# Mutations in a minibinder against a Methylomonas RNA 2',3'-cyclic phosphodiesterase

Target, RNA 2',3'-cyclic phosphodiesterase from Methylomonas (possibly a single domain): MKRLFFALWPDQNTRQQCQQVIQSLPGQGKPVVANNLHVTLVFLGNIDQARQIAITKAANTIDIQPMRLIFNHLNFWKKPAVVCLVAEQVDPAVSNLVAQLSMSARQLGIELDDRPYKPHITLLRKAKSQVNIDFNPIHWQSNSFCLVESCSTTSGVEYRVIERWTMPD

Starting design, a 68-residue minibinder: MPPPYTIEEIEELARSVPYGAFDSRRAHARLRELGADEELIDELAILEEIRIEEYVEALLEVLRELQQ

Modelled complex:
């Protein structure tokens, strides 16, 4: 069993812009380290090897489109105590990818939430309140998505990219 | 499908070092039994891939609130 999710993984320039936002936040909470910044597409949960192979095969059939993300708002979610960058408008290319991946997962018996998809990047953990700062919106175009394992370690979390799907040039 | 966790089972697992066996579906099933809506569960799930120990703590806090 592996804890798996599909994600968009930011390039170095996008990651650096996220770090600049983190540095401008008041000294509350614990920043997410740069290498762990990501946008979750679909969280699959604990998945056995047979389902991992099957979901990978299903993802191979997806015709990838360029995915444009504009992160222009900071939001605090009180119960998980996180501050996230949020994209208020969702590019249809992103929502269509999430819909296709979600449908494939459900066909394999994976229980998923039935909610509108809202892309976000978690910046702070153990946050205490909403934060309002001015920052330049972060524009990012992704041409790929990943299947990622979330590994718990004694020092935190480690992400391992299992597979990557990239739009051909 | 395995049955929902009891709150006691989640408390016991929270004291355990290896969270690798934690099944969030069983925890979310317990939250639904106690009346949590899907939006709350989805928000809590943000932590699962980031910090499993903080996720379990947040789950317990919500479960105790709902049980009152």
């Amino acid at each position: 069993m592996k804890r798996l999710f599909f994600a968009l993984w930011p390039d170095q320039n996008t990651r650096q812009q996220c770090q600049q936002v983190i540095q401008s936040l008041p000294g509350q909470g614990k920043p997410v380290v740069a290498n762990n910044l990501h946008v979750t597409l679909v969280f699959l949960g604990n998945i056995d090897q047979a389902r991992q192979i099957a979901i990978t095969k299903a993802a191979n059939t997806i015709d990838i489109q360029p995915m444009r993300l504009i992160f222009n708002h900071l939001n605090f979610w009180k119960k998980p105590a996180v501050v996230c960058l949020v994209a208020e408008q969702v590019d249809p290319a992103v929502s269509n990818l999430v819909a296709q991946l979600s449908m494939s997962a459900r066909q394999l018996g994976i229980e998923l939430d039935d909610r509108p998809y809202k892309p976000h990047i978690t910046l702070l953990r153990k946050a205490k309140s909403q934060v309002n700062i001015d920052f330049n919106p972060i524009h990012w175009q992704s041409n790929s998505f990943c299947l990622v394992e979330s590994c718990s370690t004694t020092s935190g979390v480690e992400y391992r990219v299992i597979e990557r799907w990239t739009m051909p040039d | 499908m395995p049955p929902p966790y009891t709150i006691e089972e989640i408390e016991e697992l929270a004291r355990s070092v290896p969270y690798g066996a934690f099944d969030s579906r069983r925890a979310h099933a317990r939250l639904r039994e106690l009346g949590a809506d899907e939006e709350l569960i989805d928000e809590l799930a943000i932590l699962e891939e980031i910090r499993i120990e903080e996720y379990v703590e947040a789950l317990l806090e919500v479960l105790r609130e709902l049980q009152q």

The site includes strand residues F5, H38, T40, F43, W77, H120 and Y159 of the target, together with loops carrying K79, P80, D113, R115 and R125. The binder meets it mainly through helix 3, with further contacts from helices 2 and 4 and from loops. Every structure and outcome here is computed, and none is measured.

## L40F and E43F

Mutating L to F at position 40 and E to F at position 43 weakens the predicted interaction relative to the starting design. Originally, binder L40 lies against target K79, and binder E43 against target W77 and P80. The mutant cannot be placed reliably. Two rigid rings may crowd this patch, but their effects are not separable.

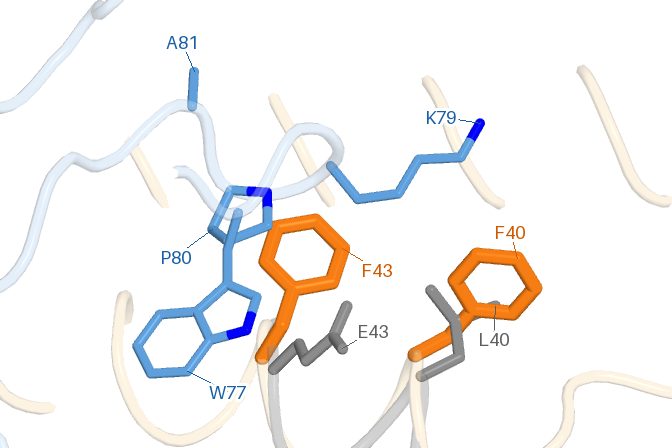
L40F and E43F overlaid on the earlier pose near target W77, K79 and P80, with old side chains gray, new ones orange and target residues blue. The close-ups each come from a single predicted structure, whose polar contacts are dashed; the text goes by what most predictions agree on, which may be fewer bonds.

## E49D

With E to D at position 49, predicted binding is much weaker than for the running best, still the starting design. Binder E49, in helix 3, touches target F5 and F43 and hydrogen-bonds to T40, with backbone hydrogen bonds involving target S150 and Y159. Aspartate keeps the charge but is a methylene shorter, and no dependable pose emerges. In this background it may fall short of its partners.

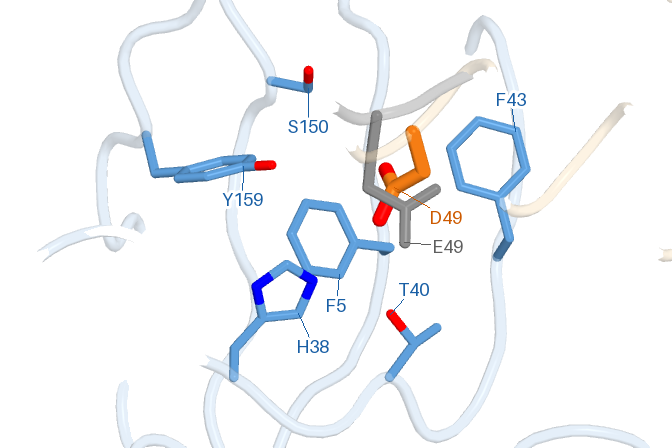
E49D overlaid on the earlier pose, with target F5, H38, T40 and F43.

## Y19E and E49R

For the mutant with Y to E at position 19 and E to R at position 49, modelled binding deteriorates sharply. Binder Y19, in a loop, only grazes target R3, whereas E49 is closely engaged. The binding mode becomes uncertain. Replacing a hydrogen-bond acceptor with a long, positive donor at 49 is the likelier cause, although it is not tested alone.

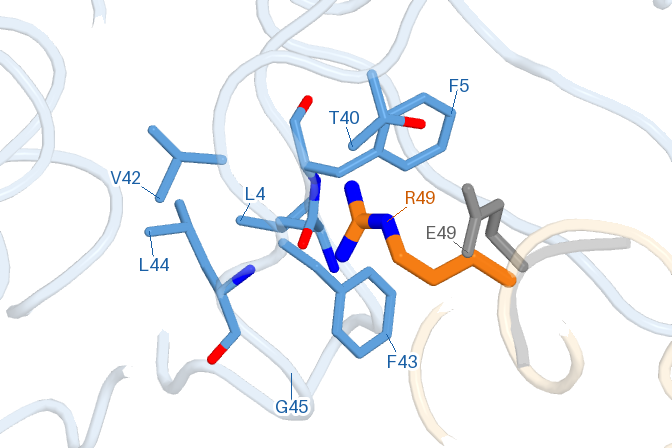
E49R overlaid on the earlier pose, with target F5, T40 and F43.

## I46V and L47M

If the binder undergoes I to V at position 46 and L to M at position 47, its complex is expected to form less readily. In helix 3, I46 rests on target W77 and V82, and L47 on target P80. Both replacements are hydrophobic, yet the mutant has no well-defined placement. Altered shape at either position could be responsible.

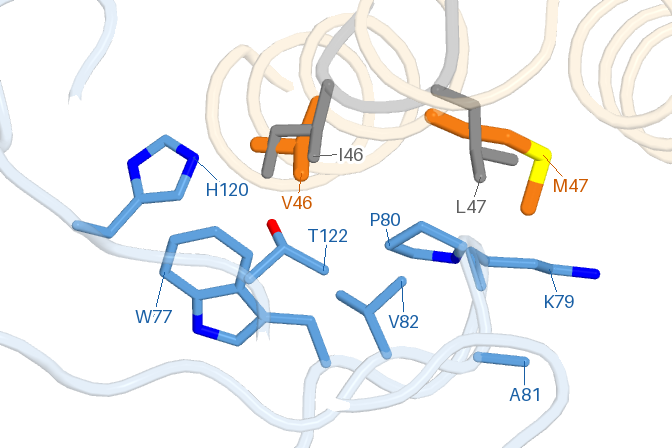
I46V and L47M beside target W77, P80 and V82.

## E48M

Mutating E to M at position 48 weakens the computed interaction. Binder E48 of helix 3 sits against target F43, a ring that might seem to suit methionine, but the new pose is unreliable. That contact does not explain the result; the negative charge may matter at a site with many basic residues.

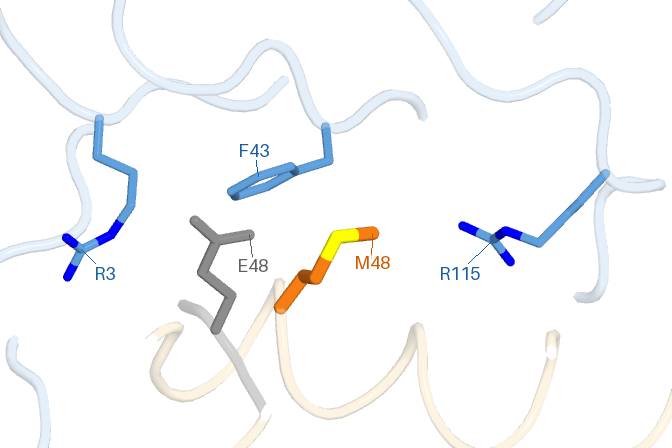
E48M with target R3, F43 and R115.

## E65Q

With E to Q at position 65, predicted binding is weaker than for the running best. Binder E65, in helix 4, forms a salt bridge with target K79. Glutamine has nearly the same shape without the charge, and the mutant lacks a trustworthy pose, suggesting that the ion pair helps hold the binder.

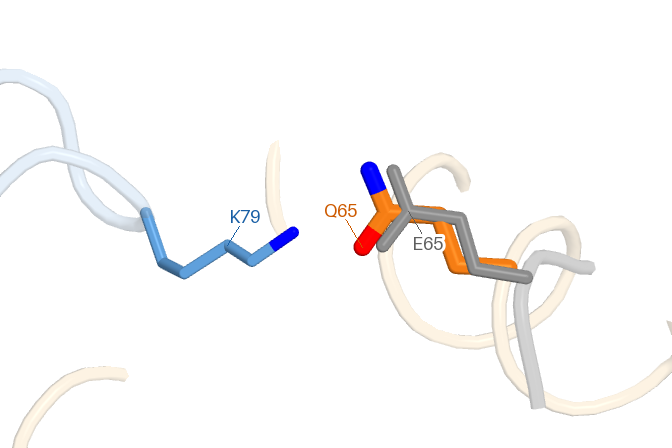
E65Q overlaid on the earlier pose beside target K79.

## D42N

For the mutant with D to N at position 42, modelled binding improves greatly, and it becomes the running best. Binder D42, in helix 3, simply lies against target R115. N42 keeps that contact and hydrogen-bonds to both R115 and the backbone of target P116. Unlike a carboxylate, an amide can donate as well as accept hydrogen bonds, which plausibly suits this loop.

Other contacts appear too. Binder R25 hydrogen-bonds to the backbone of target E111, binder I41 meets target R115, and binder E49 hydrogen-bonds to target H38.

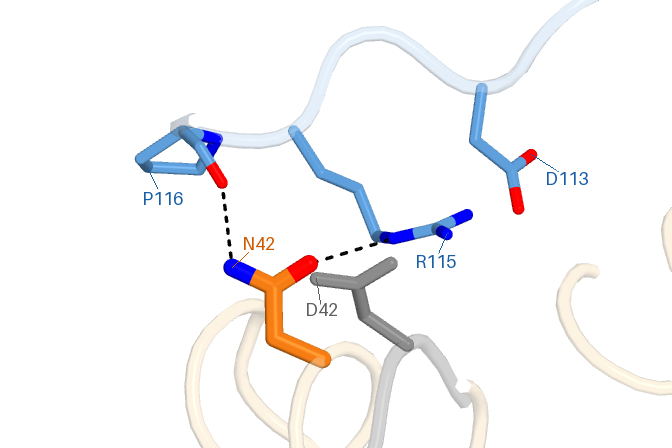
D42N with target D113, R115 and P116.

## I46V and E49D

If the binder undergoes I to V at position 46 and E to D at position 49, its complex is expected to form more readily. Both join N42 in the running best. Binder V46 retains target W77 and H120 but gives up V82. Binder D49 no longer packs against target T40, yet preserves the hydrogen bonds and ring contacts of E49. Binder R25 also gains contact with target L112.

Each mutation appeared earlier in a less favorable mutant. Perhaps the two shorter side chains let helix 3 settle better together, or N42 changes what fits. Neither can be credited alone.

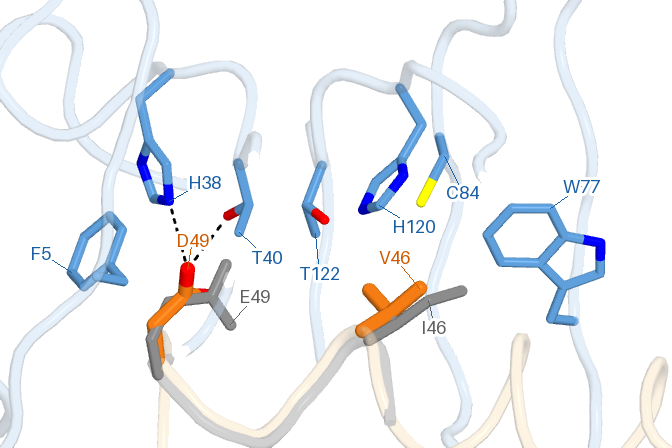
I46V and E49D with target F5, H38, T40, W77 and H120.

## E43M and D49Q

Mutating E to M at position 43 and D to Q at position 49 greatly weakens the predicted interaction. Binder E43 contacts target W77 and P80, while D49 hydrogen-bonds to target H38 and T40. No reliable arrangement replaces these contacts. The network at 49 may need a carboxylate, though the mutant also loses the acid at 43.

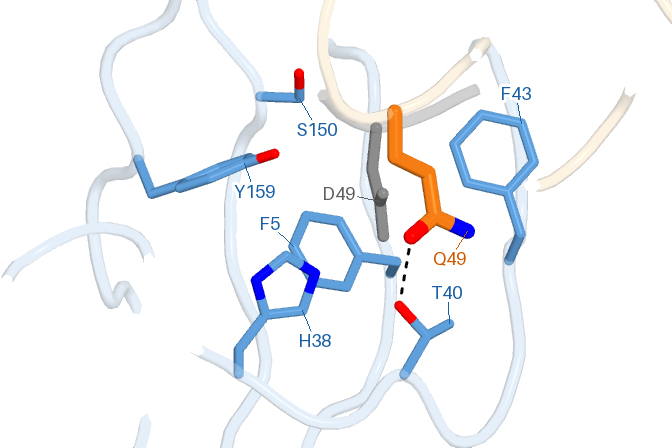
D49Q with target F5, H38, T40 and F43.

## V46M and I50V

With V to M at position 46 and I to V at position 50, computed binding is far weaker than for the running best. Binder V46 lies against target W77 and H120, and I50, a helical turn away, against target T122 and R125. The mutant's placement is unresolved. Methionine may overfill the first space, or valine may underfill the second.

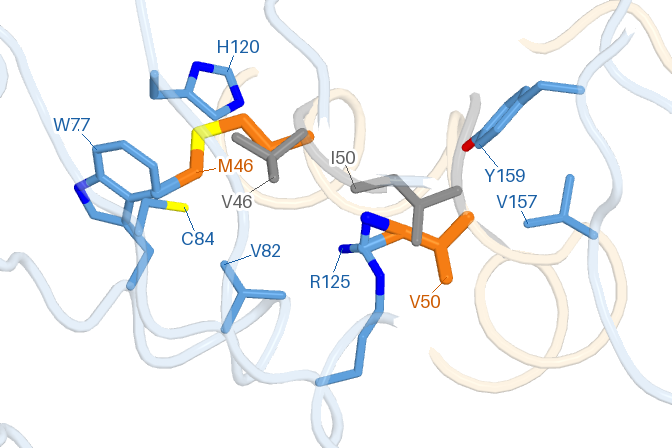
V46M and I50V with target W77, H120 and R125.

## R25V and L47Y

For the mutant with R to V at position 25 and L to Y at position 47, modelled binding deteriorates markedly. Binder R25, in helix 2, lies along target E111 to D113, forming a salt bridge and a backbone hydrogen bond with E111. Binder L47 contacts target P80 and V82. The new pose is doubtful. Valine may be too short to span the loop, or tyrosine too bulky at 47.

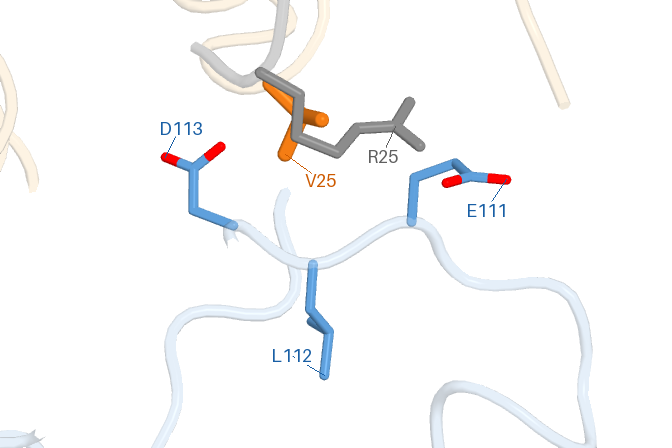
R25V beside target E111, L112 and D113.

## E65I

If the binder undergoes E to I at position 65, its complex is expected to form much less readily. Isoleucine cannot replace the salt bridge from binder E65 to target K79, and no clear pose results. Together with the glutamine mutant, this suggests a need for negative charge here.

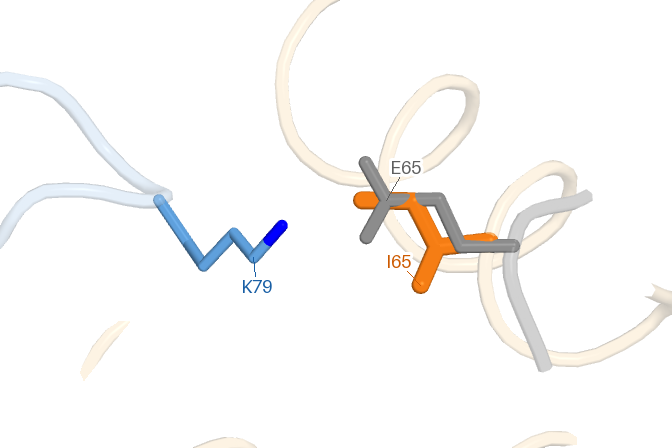
E65I overlaid on the earlier pose beside target K79.

## A45I

Mutating A to I at position 45 greatly weakens the predicted interaction. Binder A45, in helix 3, only brushes target R115, and the isoleucine mutant cannot be positioned with confidence. So light a contact need not mean spare room: a branched side chain could obstruct the helix's approach.

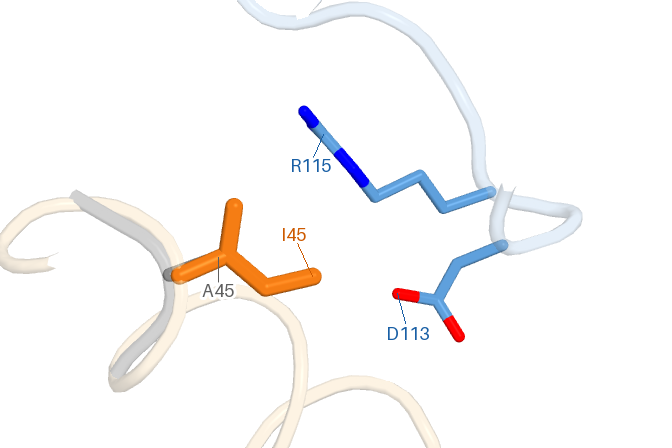
A45I near target D113 and R115.

## L47R

With L to R at position 47, predicted binding is much weaker than for the running best. Binder L47 makes nonpolar contact with target P80 and V82, whereas the mutant has no settled binding mode. Arginine probably suits this hydrophobic patch poorly and may also be repelled by nearby target K79.

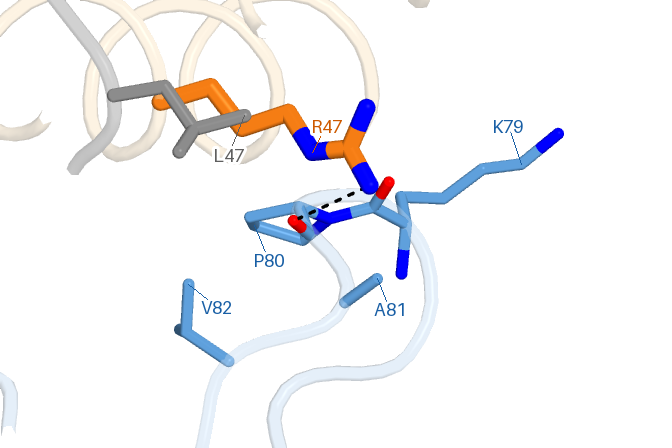
L47R with target K79, P80 and V82.

## M1Q and R25Y

For the mutant with M to Q at position 1 and R to Y at position 25, modelled binding improves, and both are carried forward. Binder residue 1 only skims target E111, before and after. Binder Y25 lies against target E111 and L112, giving up arginine's salt bridge, hydrogen bond and D113 contact. Elsewhere, binder P2 meets target E111, binder Y19 meets target S152, and binder P18 forms a backbone hydrogen bond with target R3.

The salt bridge therefore appears dispensable, and a broad ring may cover this loop well. The gain, however, belongs to the pair of mutations.

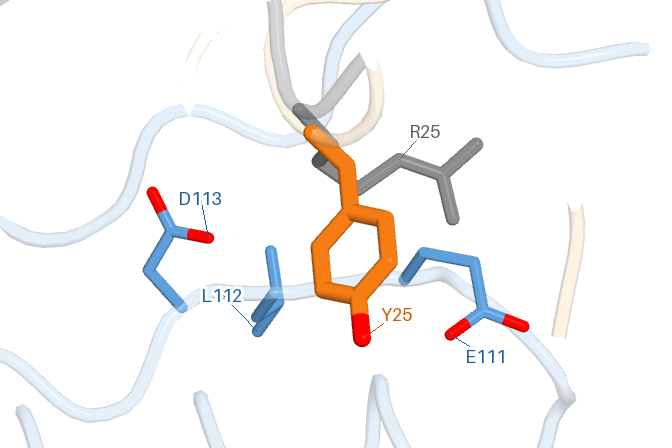
R25Y beside target E111, L112 and D113.

## F22Q

If the binder undergoes F to Q at position 22, its complex is expected to form far less readily. Binder F22, in a loop, makes a backbone hydrogen bond with target N46, but Q22 has no persistent target contact. Binder P18 loses target R3 and S152, and binder I41 loses target R115, although binder D49 gains packing against target T40. Since glutamine offers the same backbone, the phenylalanine ring may act by holding the loop in shape.

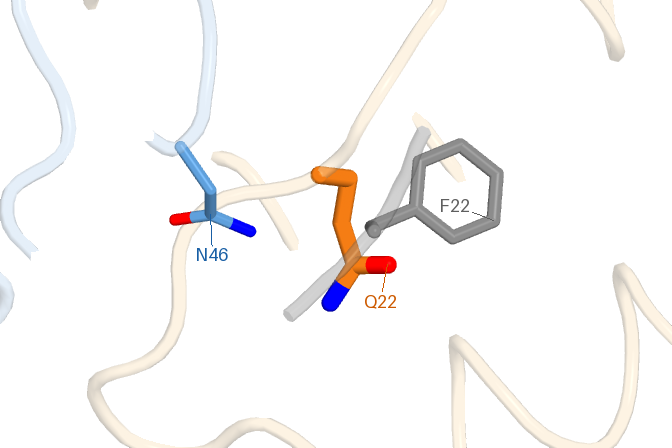
F22Q near target N46.

## G20D and E43K

Mutating G to D at position 20 and E to K at position 43 greatly weakens the computed interaction. Binder G20, in a loop, makes only marginal contact with target R3, while E43 rests on target W77 and P80. The mutant's pose is indeterminate. Losing glycine may strain the loop, or lysine may be unwelcome near target K79.

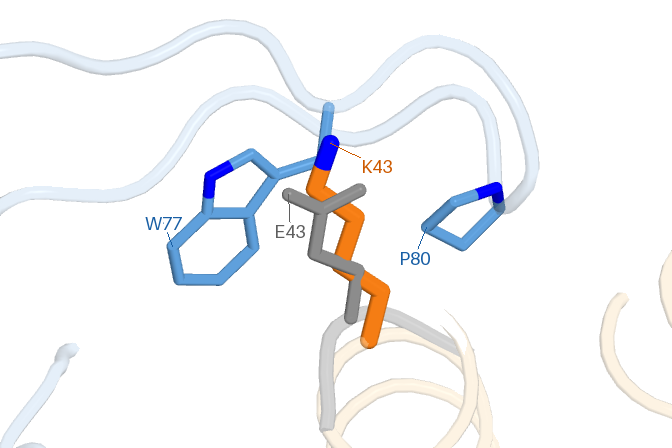
E43K overlaid on the earlier pose, with target W77 and P80.

## L40K and E48D

With L to K at position 40 and E to D at position 48, predicted binding is far weaker than for the running best. Binder L40 contacts target K79, and binder E48 contacts target F43. The model finds no convincing placement. Lysine could bring like charges together, and aspartate might not reach the ring; either would fit the result.

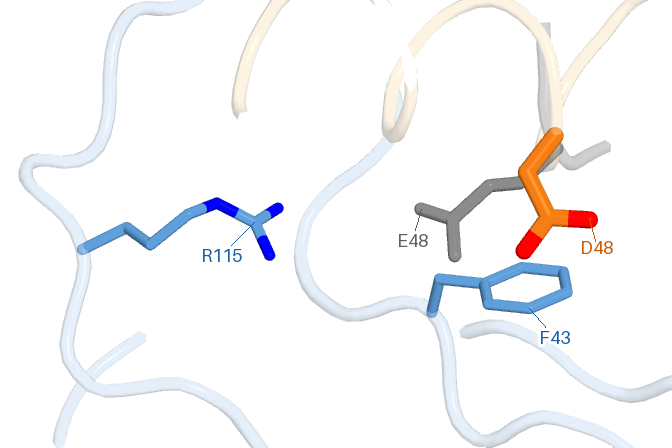
E48D overlaid on the earlier pose, with target F43 and R115.

## The final design and what the target favors

The best design overall carries M1Q, R25Y, D42N, I46V and E49D. Its interface is modelled with confidence, and it is predicted to bind much more strongly than the starting design.

Final sequence: QPPPYTIEEIEELARSVPYGAFDSYRAHARLRELGADEELINELAVLEDIRIEEYVEALLEVLRELQQ

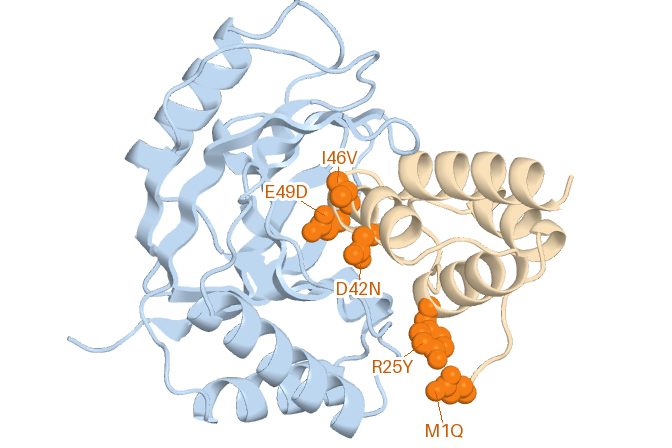
The final complex, with the target pale blue, the binder pale orange and side chains that differ from the start as orange spheres.

Binder helix 3 carries most of the interface. The predictions favor an amide at binder position 42, hydrogen-bonding to target R115 and the P116 backbone, and a carboxylate at 49 facing target H38 and T40. Aspartate is favored there in the company of N42 and V46, but not alone in the starting design. Around these, the preferred binder has a small alanine at 45, aliphatic side chains at 40, 46, 47 and 50, and glutamates at 43 and 48. The evidence for 40, 43, 46 and 50 comes only from paired mutations.

Outside that helix, the predictions favor an acid at binder position 65 to pair with target K79, phenylalanine at 22 to support its loop, and tyrosine at 25, tested together with Q1, against target E111 and L112. They argue against added bulk at binder position 45, positive charge facing the target's K79 to V82 stretch, and replacement of the acids at binder positions 48, 49 and 65 with uncharged side chains.